# Substitutions in a minibinder against a BppU N-terminal domain-containing protein

## Target and starting design

The target is a bacterial BppU N-terminal domain-containing protein, and the sequence used here may cover just one of its domains. Its site comprises an exposed strand edge, the acidic loop that follows it, the N-terminus and a neighbouring segment from near the C-terminus.

Target sequence: MFQLDVGVELDFVCYDEVGEILDLTNATGAFLFIKRGNEILKRTATLADDRTTGIITYIITDEDLTVGGLNYQLQVAVDFANGAHISSSIVEAHVAEPLEADYVEE

Starting minibinder, 93 residues: DSSSVEVYRDEDENGNWHLPVVIPEEEDEDGGGRRRYRILLVRMLNVPDPLILREMLRELRRAAEEVRRMGDEEAYEVLTRIANHIEERLREQ

Folding the sequences together gives this model.
């Protein structure tokens, strides 16, 4: 399980089950679903300009990681012009609790 | 480098990508750099084509070798178990 922090870049590279790059030429949108506790967020991810690379990029923001000290679940989804929809398996990541979250003002 | 692989048994209904492989791409030279991860998403279809299974096995063995070089024994074991499962299916065909 890998460590997530604000500003981490996630480069998802899509393969078919034979290990070839999944051509995203006809993709109309890509999304990252983030589950933290009982809440599921839907974020817009970036399809690479060259769709034939199969790359989907997302840069983690502070609004994504508002709860620390627990494991998050990530799932990528892609919509295509023909109406097809593909979802990834669940990927787990850990989000540390920052010291500033426990800070008490005087 | 690290990798994380997920296997779902009834994925053809949803068209899920299986066996994601998480690879850290940036080495910490001084321990302060931001992490960048490459996550390989393998689309799994319920197609019992032995050629597809052989190619999946090859990809899994490569991922397992990379993870082993990183010292992540848990990911190595998961990937190896998945690879062995695919290899067994190929032998039954």
């Amino acid at each position: 399980m890998f460590q997530l922090d604000v500003g981490v870049e996630l480069d998802f590279v899509c393969y078919d089950e034979v290990g070839e790059i999944l051509d995203l030429t006809n993709a109309t949108g890509a999304f990252l679903f983030i589950k933290r506790g009982n809440e599921i967020l839907k974020r817009t991810a970036t399809l690479a300009d060259d769709r034939t690379t199969g790359i989907i990029t997302y840069i983690i923001t502070d609004e994504d990681l508002t709860v620390g000290g627990l494991n998050y679940q990530l799932q990528v989804a892609v919509d295509f012009a023909n109406g097809a929809h593909i979802s990834s398996s669940i990927v787990e990541a850990h989000v540390a609790e920052p010291l500033e979250a426990d800070y008490v003002e005087e | 480098d690290s990798s994380s692989v997920e296997v779902y048994r009834d994925e053809d209904e949803n068209g899920n990508w299986h066996l994601p492989v998480v690879i850290p791409e940036e080495e910490d030279e001084d321990g302060g750099g931001r992490r960048r991860y490459r996550i390989l998403l393998v689309r799994m279809l319920n197609v019992p084509d032995p050629l597809i299974l052989r190619e999946m096995l090859r990809e899994l063995r490569r991922a397992a070798e990379e993870v082993r070089r990183m010292g992540d024994e848990e990911a190595y074991e998961v990937l190896t178990r998945i690879a062995n499962h695919i290899e067994e299916r190929l032998r039954e065909q």

All structures and binding effects here are predictions, obtained by scoring modelled interfaces rather than by measurement.

In the starting model, binder strand 3 runs along the exposed edge, with R35, Y37, I39, L41 and R43 making backbone hydrogen bonds to the target stretch from E9 to E17. Binder Y37, I39 and L41 also rest on a largely nonpolar surface that includes target F2, L10, F12 and C14. Binder strand 2 meets the target around S87 and S89.

Each round is compared with the template, the best design so far, which is initially the starting design. Target residues are always identified as such, and all others belong to the binder.

## Round 1: V22W

The substitution V22W, in strand 2, is predicted to be harmful. Valine packs against target F2, while tryptophan reaches target M1 as well. However, the binder shifts: W17 loses its packing against target I86 and S87, and P20 leaves target S89. The bulky indole seems to fit only at the expense of the rest of the strand, and it is not kept.

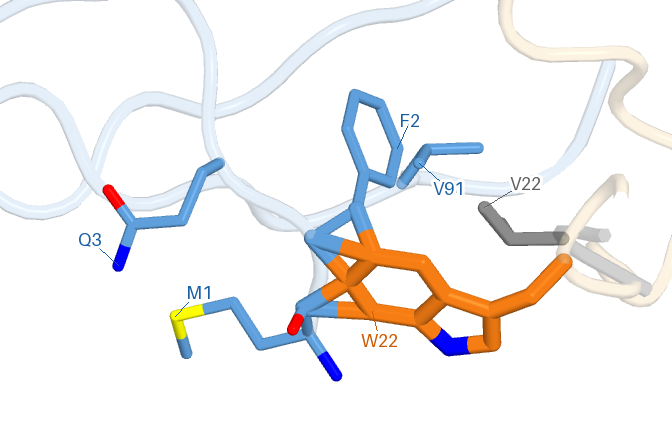
V22W beside target M1, F2, Q3 and V91, with the old side chain in gray, the new one in orange and target residues in blue. Dashes in these pictures mark polar contacts in a single prediction; only those that persist from model to model count as bonds in the text.

## Round 2: L40D and I52E

Together, L40D and I52E are predicted to be severely damaging. In the template, L40 in strand 3 lies against target V13 and Y15, and the loop residue I52 touches target E17. The variant cannot be placed reliably on the target. Losing nonpolar packing and bringing carboxylates toward an acidic site are both plausible causes, and the two substitutions cannot be separated.

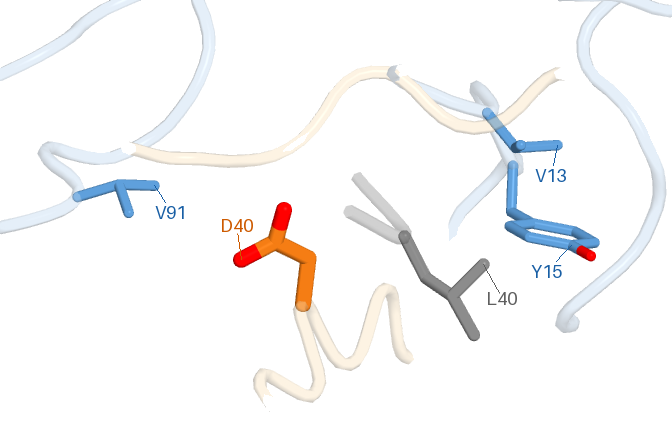
L40D laid onto the template's pose, near target V13, Y15 and V91.

## Round 3: V42K and E55I

The variant with V42K and E55I is far inferior by the score. V42, in strand 3, only grazes target Y15, D16 and E17, and E55, in a loop, rests against target V18. Lysine near acids and isoleucine near valine both look chemically reasonable, yet no dependable binding arrangement emerges. The original contacts do not explain the loss.

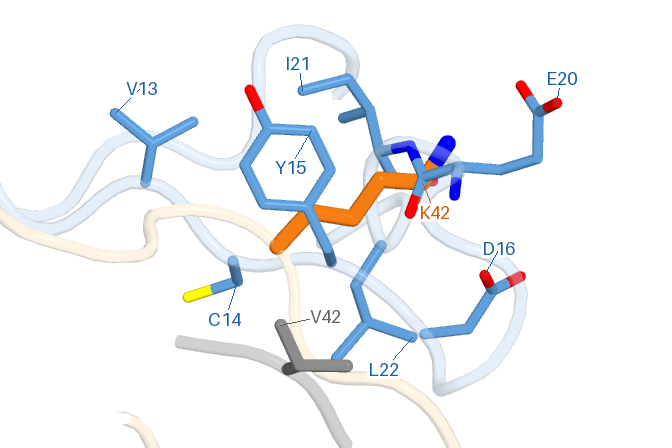
V42K superimposed on the template's pose, with target residues including Y15, D16 and E20.

## Round 4: R38L and R43Q

Combining R38L with R43Q is predicted to be very harmful. Both arginines lie in strand 3, where R38 contacts target V13 and the R43 side chain contacts target D16 and L22. The variant's position on the target is uncertain. Removing positive charge may reduce attraction to this acidic protein, though the share of each substitution is unknown.

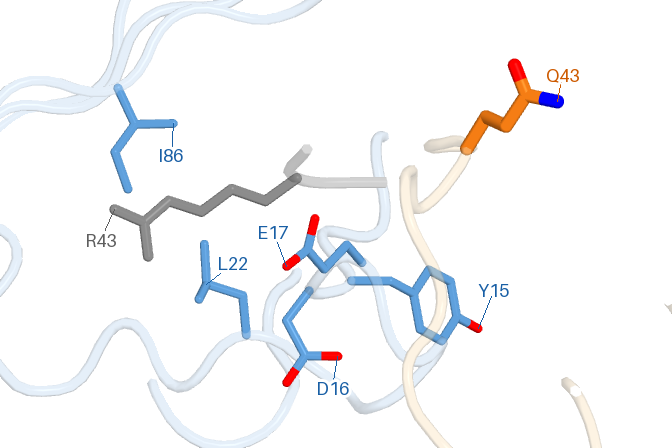
R43Q laid onto the template's pose, near target Y15, D16, E17, L22 and I86.

## Round 5: R38Y

On its own, R38Y is predicted to be highly damaging. Arginine lies against target V13, whereas the tyrosine variant yields no trustworthy complex. Position 38 is therefore sensitive despite its modest contact. A flexible, positive side chain may suit this acidic target strand better than a rigid, neutral ring.

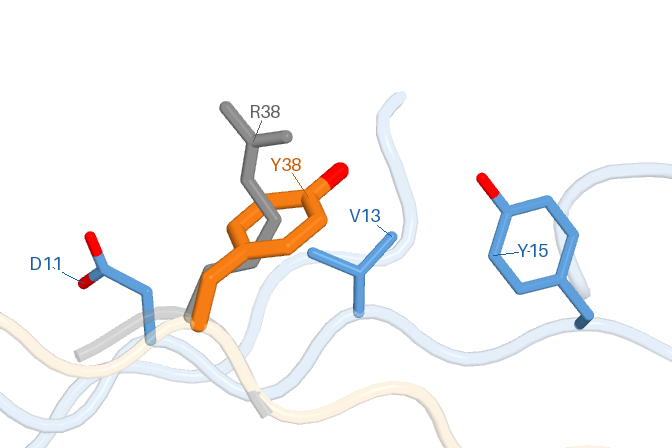
R38Y with target D11, V13 and Y15.

## Round 6: L41R

L41R leaves the design far inferior by the score. This strand 3 leucine nestles among target F12, C14, V76 and S88, while its backbone pairs with target V13 and Y15. With arginine, the binder has no well-defined placement. The mostly hydrophobic pocket probably cannot house a long, charged side chain without disturbing the strand pairing.

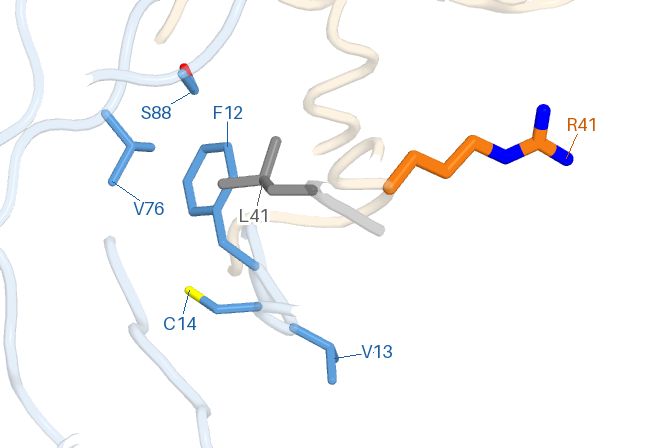
L41R overlaid on the template's pose, among target F12, V13, C14, V76 and S88.

## Round 7: V22F and L45Y

The pair V22F and L45Y is predicted to be damaging. Phenylalanine contacts target F2, just as valine does. In the loop after strand 3, tyrosine still touches target E17 but lacks leucine's backbone hydrogen bond to it. New packing of R34 against target I59 and I39 against target L10 does not compensate. Together with round 1, this suggests that aromatic bulk does not suit position 22, although L45Y could also be responsible.

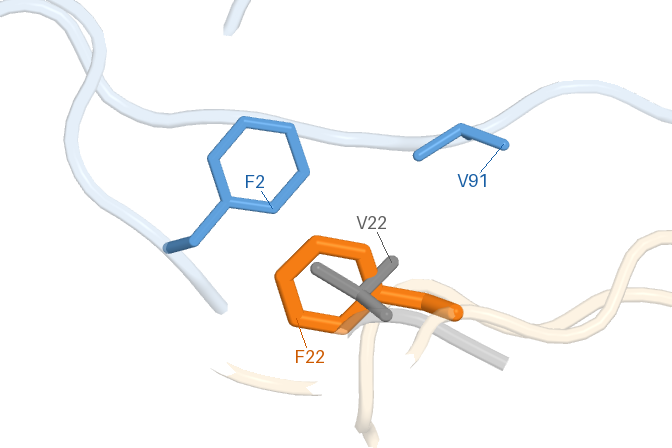
V22F beside target F2 and V91.

## Round 8: R38Y and I52M

R38Y combined with I52M is predicted to be strongly harmful. The original residues touch target V13 and E17, respectively, but the variant's complex is too uncertain for contacts to be assigned. R38Y alone suffices for such a loss, and methionine at position 52 does not rescue it. The starting design remains the template.

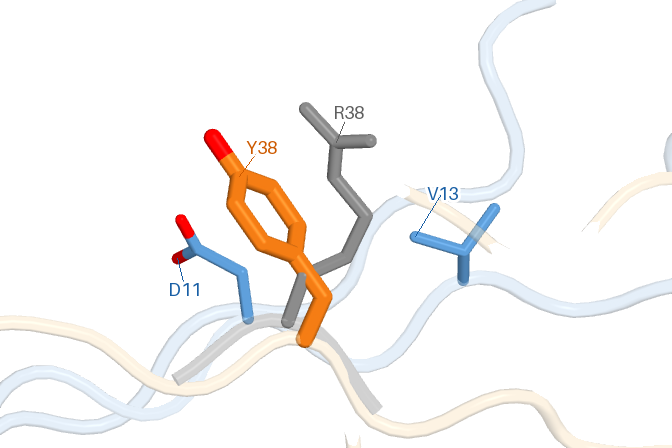
R38Y next to target D11 and V13.

## Round 9: D10N

D10N, in strand 1, is predicted to be helpful. Aspartate makes no lasting contact with the target, whereas asparagine packs against target S89 and I90 and hydrogen-bonds to the latter's backbone. Meanwhile, W17 gives up its packing against target I86 and S87, and H18 loses its backbone hydrogen bond to target S89.

Asparagine is about the size of aspartate, but it is uncharged and can donate hydrogen bonds. Both properties plausibly let strand 1 settle closer to a negatively charged target. This variant becomes the template.

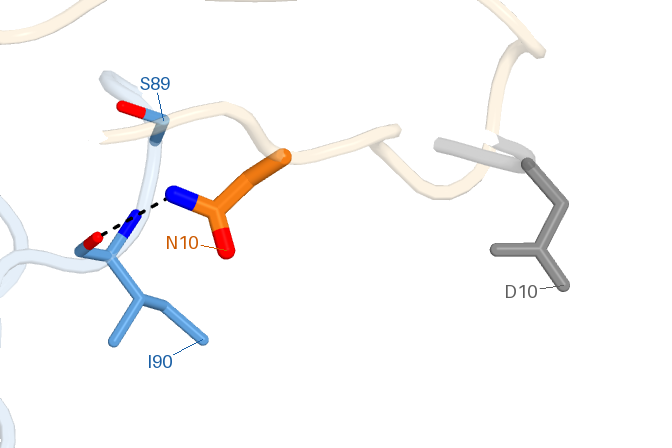
D10N near target S89 and I90, with the old binder laid onto the new pose.

## Round 10: R38K and I39Q

With R38K and I39Q, the design is inferior by the score. Lysine preserves both the positive charge and the contact with target V13. Glutamine keeps the backbone pairing and still touches target F12, but loses isoleucine's packing against target L10. Y8 also parts from target E92. A polar amide on a hydrophobic patch is a likely cost, though lysine may contribute, and neither substitution is kept.

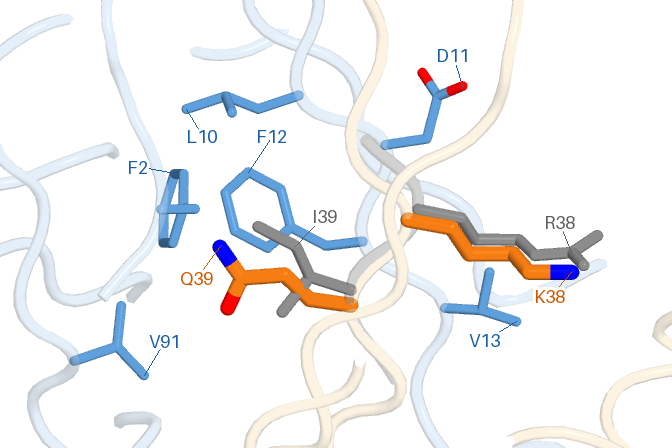
I39Q and R38K with target residues including L10, D11, F12 and V13.

## Round 11: P20A and L45R

P20A and L45R together are predicted to be advantageous. In strand 2, proline packs against target S89 and V91, which the smaller alanine only brushes. Arginine at position 45 retains the backbone hydrogen bond to target E17. Elsewhere, N10 gains a backbone hydrogen bond to target S89, V22 reaches target V91, and R43 packs against target L22.

Removing proline may let strand 2 adopt a more regular shape, and arginine may complement the target's acidic loop, although it forms no salt bridge. Neither substitution can be credited alone, and both join D10N in the template.

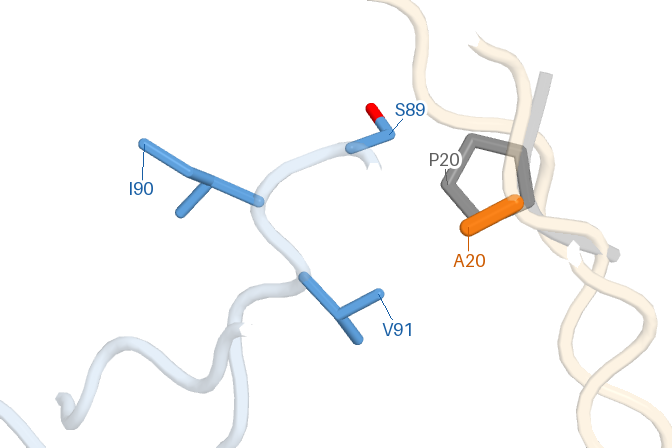
P20A beside target S89, I90 and V91.

## Round 12: V42T and M44V

V42T with M44V, both in strand 3, is predicted to be tolerated, without a gain. Threonine turns a glancing contact into packing against target Y15 and hydrogen bonds to the backbone of target Y15 and D16. Valine largely loses methionine's contact with target E17. Other gains, including a salt bridge from R81 to target E20, may be offset by losses such as the pairing of R43 with target Y15. The template is unchanged.

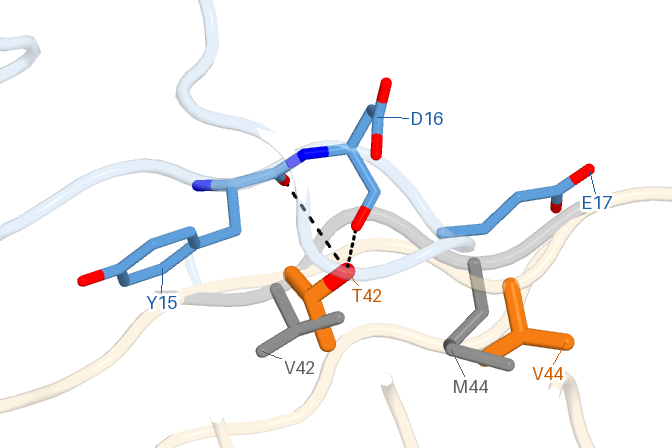
V42T and M44V alongside target Y15, D16 and E17.

## Round 13: S2N

S2N is predicted to be harmless but no improvement. Neither serine nor asparagine makes steady contact with the target from this N-terminal loop, which fits a neutral exchange of small polar residues. A salt bridge appears between R89 and target E17 without evident benefit, and the substitution is not adopted.

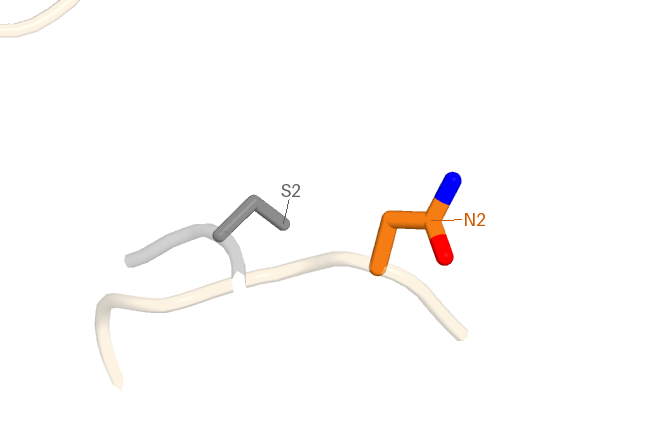
S2N with the old binder laid onto the new pose and no target residue close enough to draw.

## Round 14: L19I

By the score, L19I is level with the template. Both leucine and isoleucine merely skim target S89 from strand 2, so their different branching probably matters little to the interface. R36 loses its salt bridge to target D11 and R43 its contact with target L22, at no apparent net cost. The template keeps leucine.

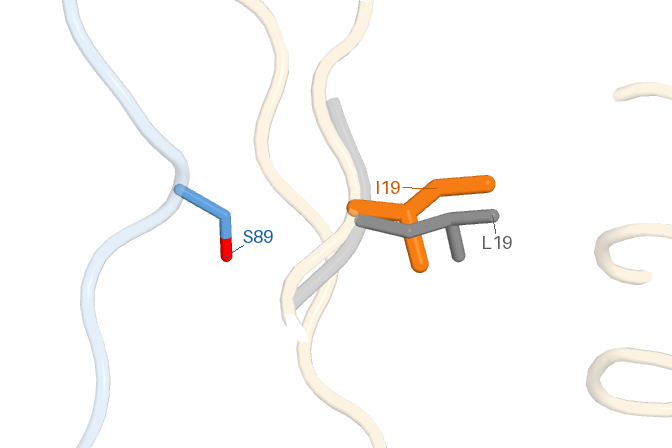
L19I next to target S89.

## Round 15: V42T

V42T alone is predicted to be neutral. As in round 12, threonine packs against target Y15 and bonds to the backbone of target Y15 and D16. The adjacent R43, however, loses its backbone pairing with target Y15 and E17. The hydroxyl appears to trade one set of hydrogen bonds for another, and valine stays.

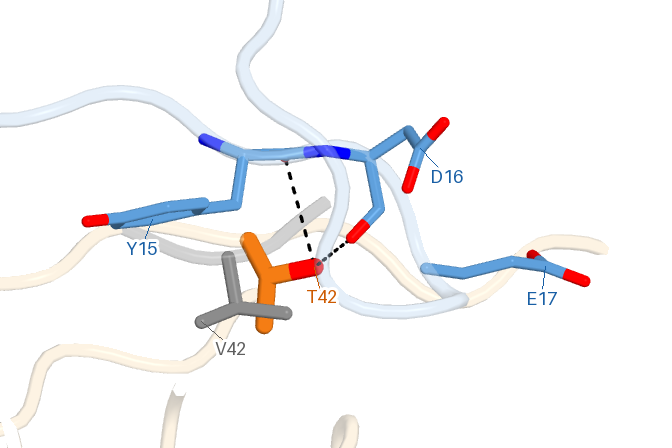
V42T with target Y15, D16 and E17.

## Round 16: S2N and R43T

The combination of S2N and R43T is neither superior nor inferior by the score. Position 2 still has no stable contact. Threonine keeps the backbone pairing with target E17, but loses that with target Y15, along with arginine's packing against target L22 and I86. New bonds from A20 to target S89 and R89 to target E17 may compensate. Neither substitution is carried forward.

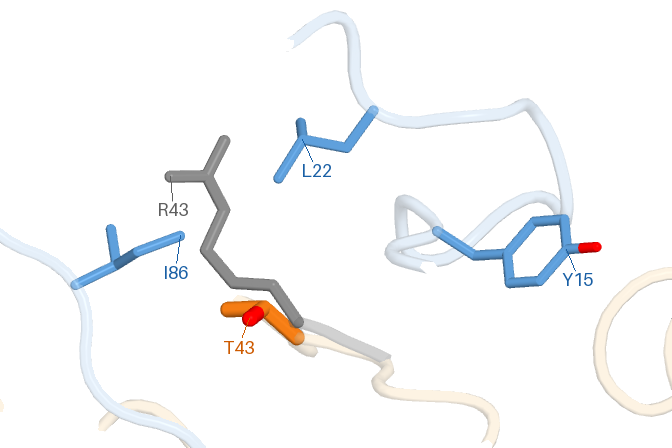
R43T near target Y15, L22 and I86.

## Round 17: M44V

Taken singly, M44V is predicted to be harmless, with no advantage. The shorter valine scarcely reaches target E17, which forms a salt bridge with R89 in this model. Methionine's packing against that glutamate thus seems dispensable, but the template stands.

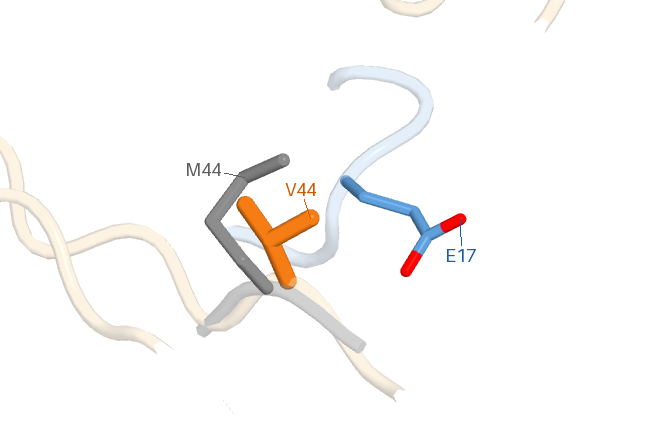
M44V beside target E17.

## Round 18: V42T and L51E

V42T paired with L51E is predicted to be tolerated, leaving the template in place. Threonine again bonds to the backbone of target Y15 and D16, and R43 again loses its pairing with target Y15. Loop position 51 makes no persistent target contact as either leucine or glutamate, which may explain why the added negative charge has no evident cost.

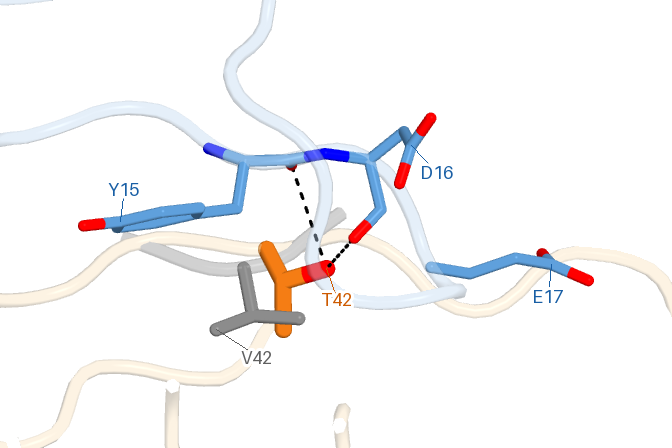
V42T against target Y15, D16 and E17.

## Round 19: R43T

R43T by itself is comparable to the template by the score and is not adopted. Threonine gives up the packing against target L22 and I86 while preserving backbone pairing with target Y15 and E17. As in round 16, A20 bonds to target S89 and R89 to target E17. Arginine appears unnecessary here, which points toward R38L as the main liability in round 4, although that round uses glutamine at position 43 and an earlier template.

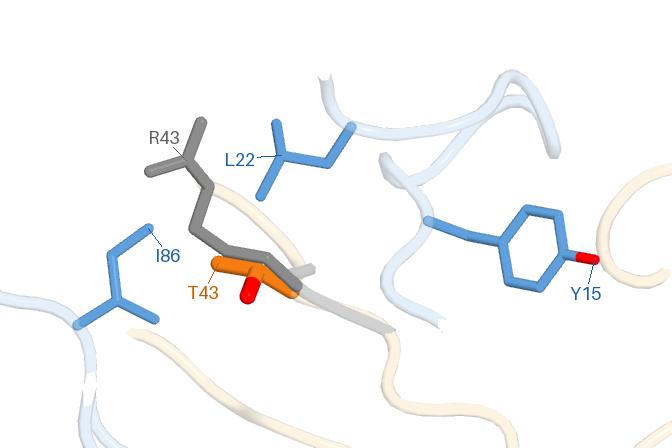
R43T with target Y15, L22 and I86.

## Final design

The best design is the round 11 variant, carrying D10N, P20A and L45R. It is far superior to the starting design by the score, and its interface is predicted with confidence.

Final sequence: DSSSVEVYRNEDENGNWHLAVVIPEEEDEDGGGRRRYRILLVRMRNVPDPLILREMLRELRRAAEEVRRMGDEEAYEVLTRIANHIEERLREQ

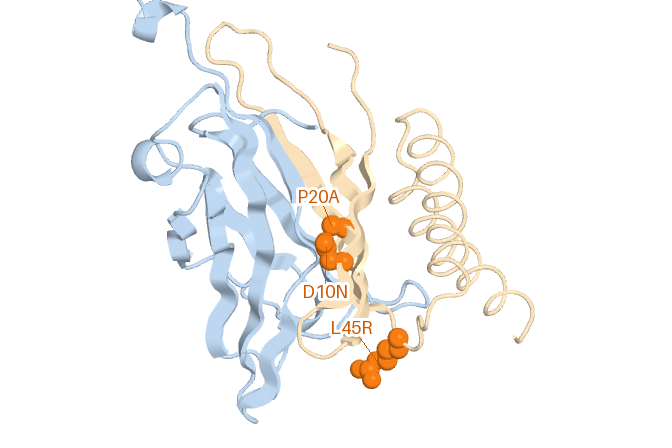
The final complex, with the target in pale blue, the binder in pale orange and the D10N, P20A and L45R side chains as orange spheres.

## What the target wants from a binder

The predictions favor a binder strand, here residues 35 to 43, that pairs with the target backbone from E9 to E17 and covers the adjoining nonpolar surface. Aromatic Y37 lies on target F2, V8 and L10, while the aliphatic I39, L40 and L41 cover target F12, V13, C14, Y15 and V76. Basic residues accompany this core: R34 and R36 form salt bridges with target E9, and arginine is the favored residue at position 38. Binder V78, R81, I82 and H85 also meet the target around its acidic loop, but remain untested.

Beside the main strand, the predictions favor a neutral amide at position 10, a compact valine at 22, and alanine at 20 together with arginine at 45. Positions 2, 19, 43, 44 and 51 accept some variation without gain, as does 42 when given threonine.

The clearest predicted liabilities are arginine at 41, tyrosine at 38 and, less severely, tryptophan at 22. Paired substitutions also argue, less certainly, against a polar residue at 39, acids at 40 and 52, and V42K with E55I. Added contacts alone are a poor guide to predicted binding, because they often come at the expense of existing ones.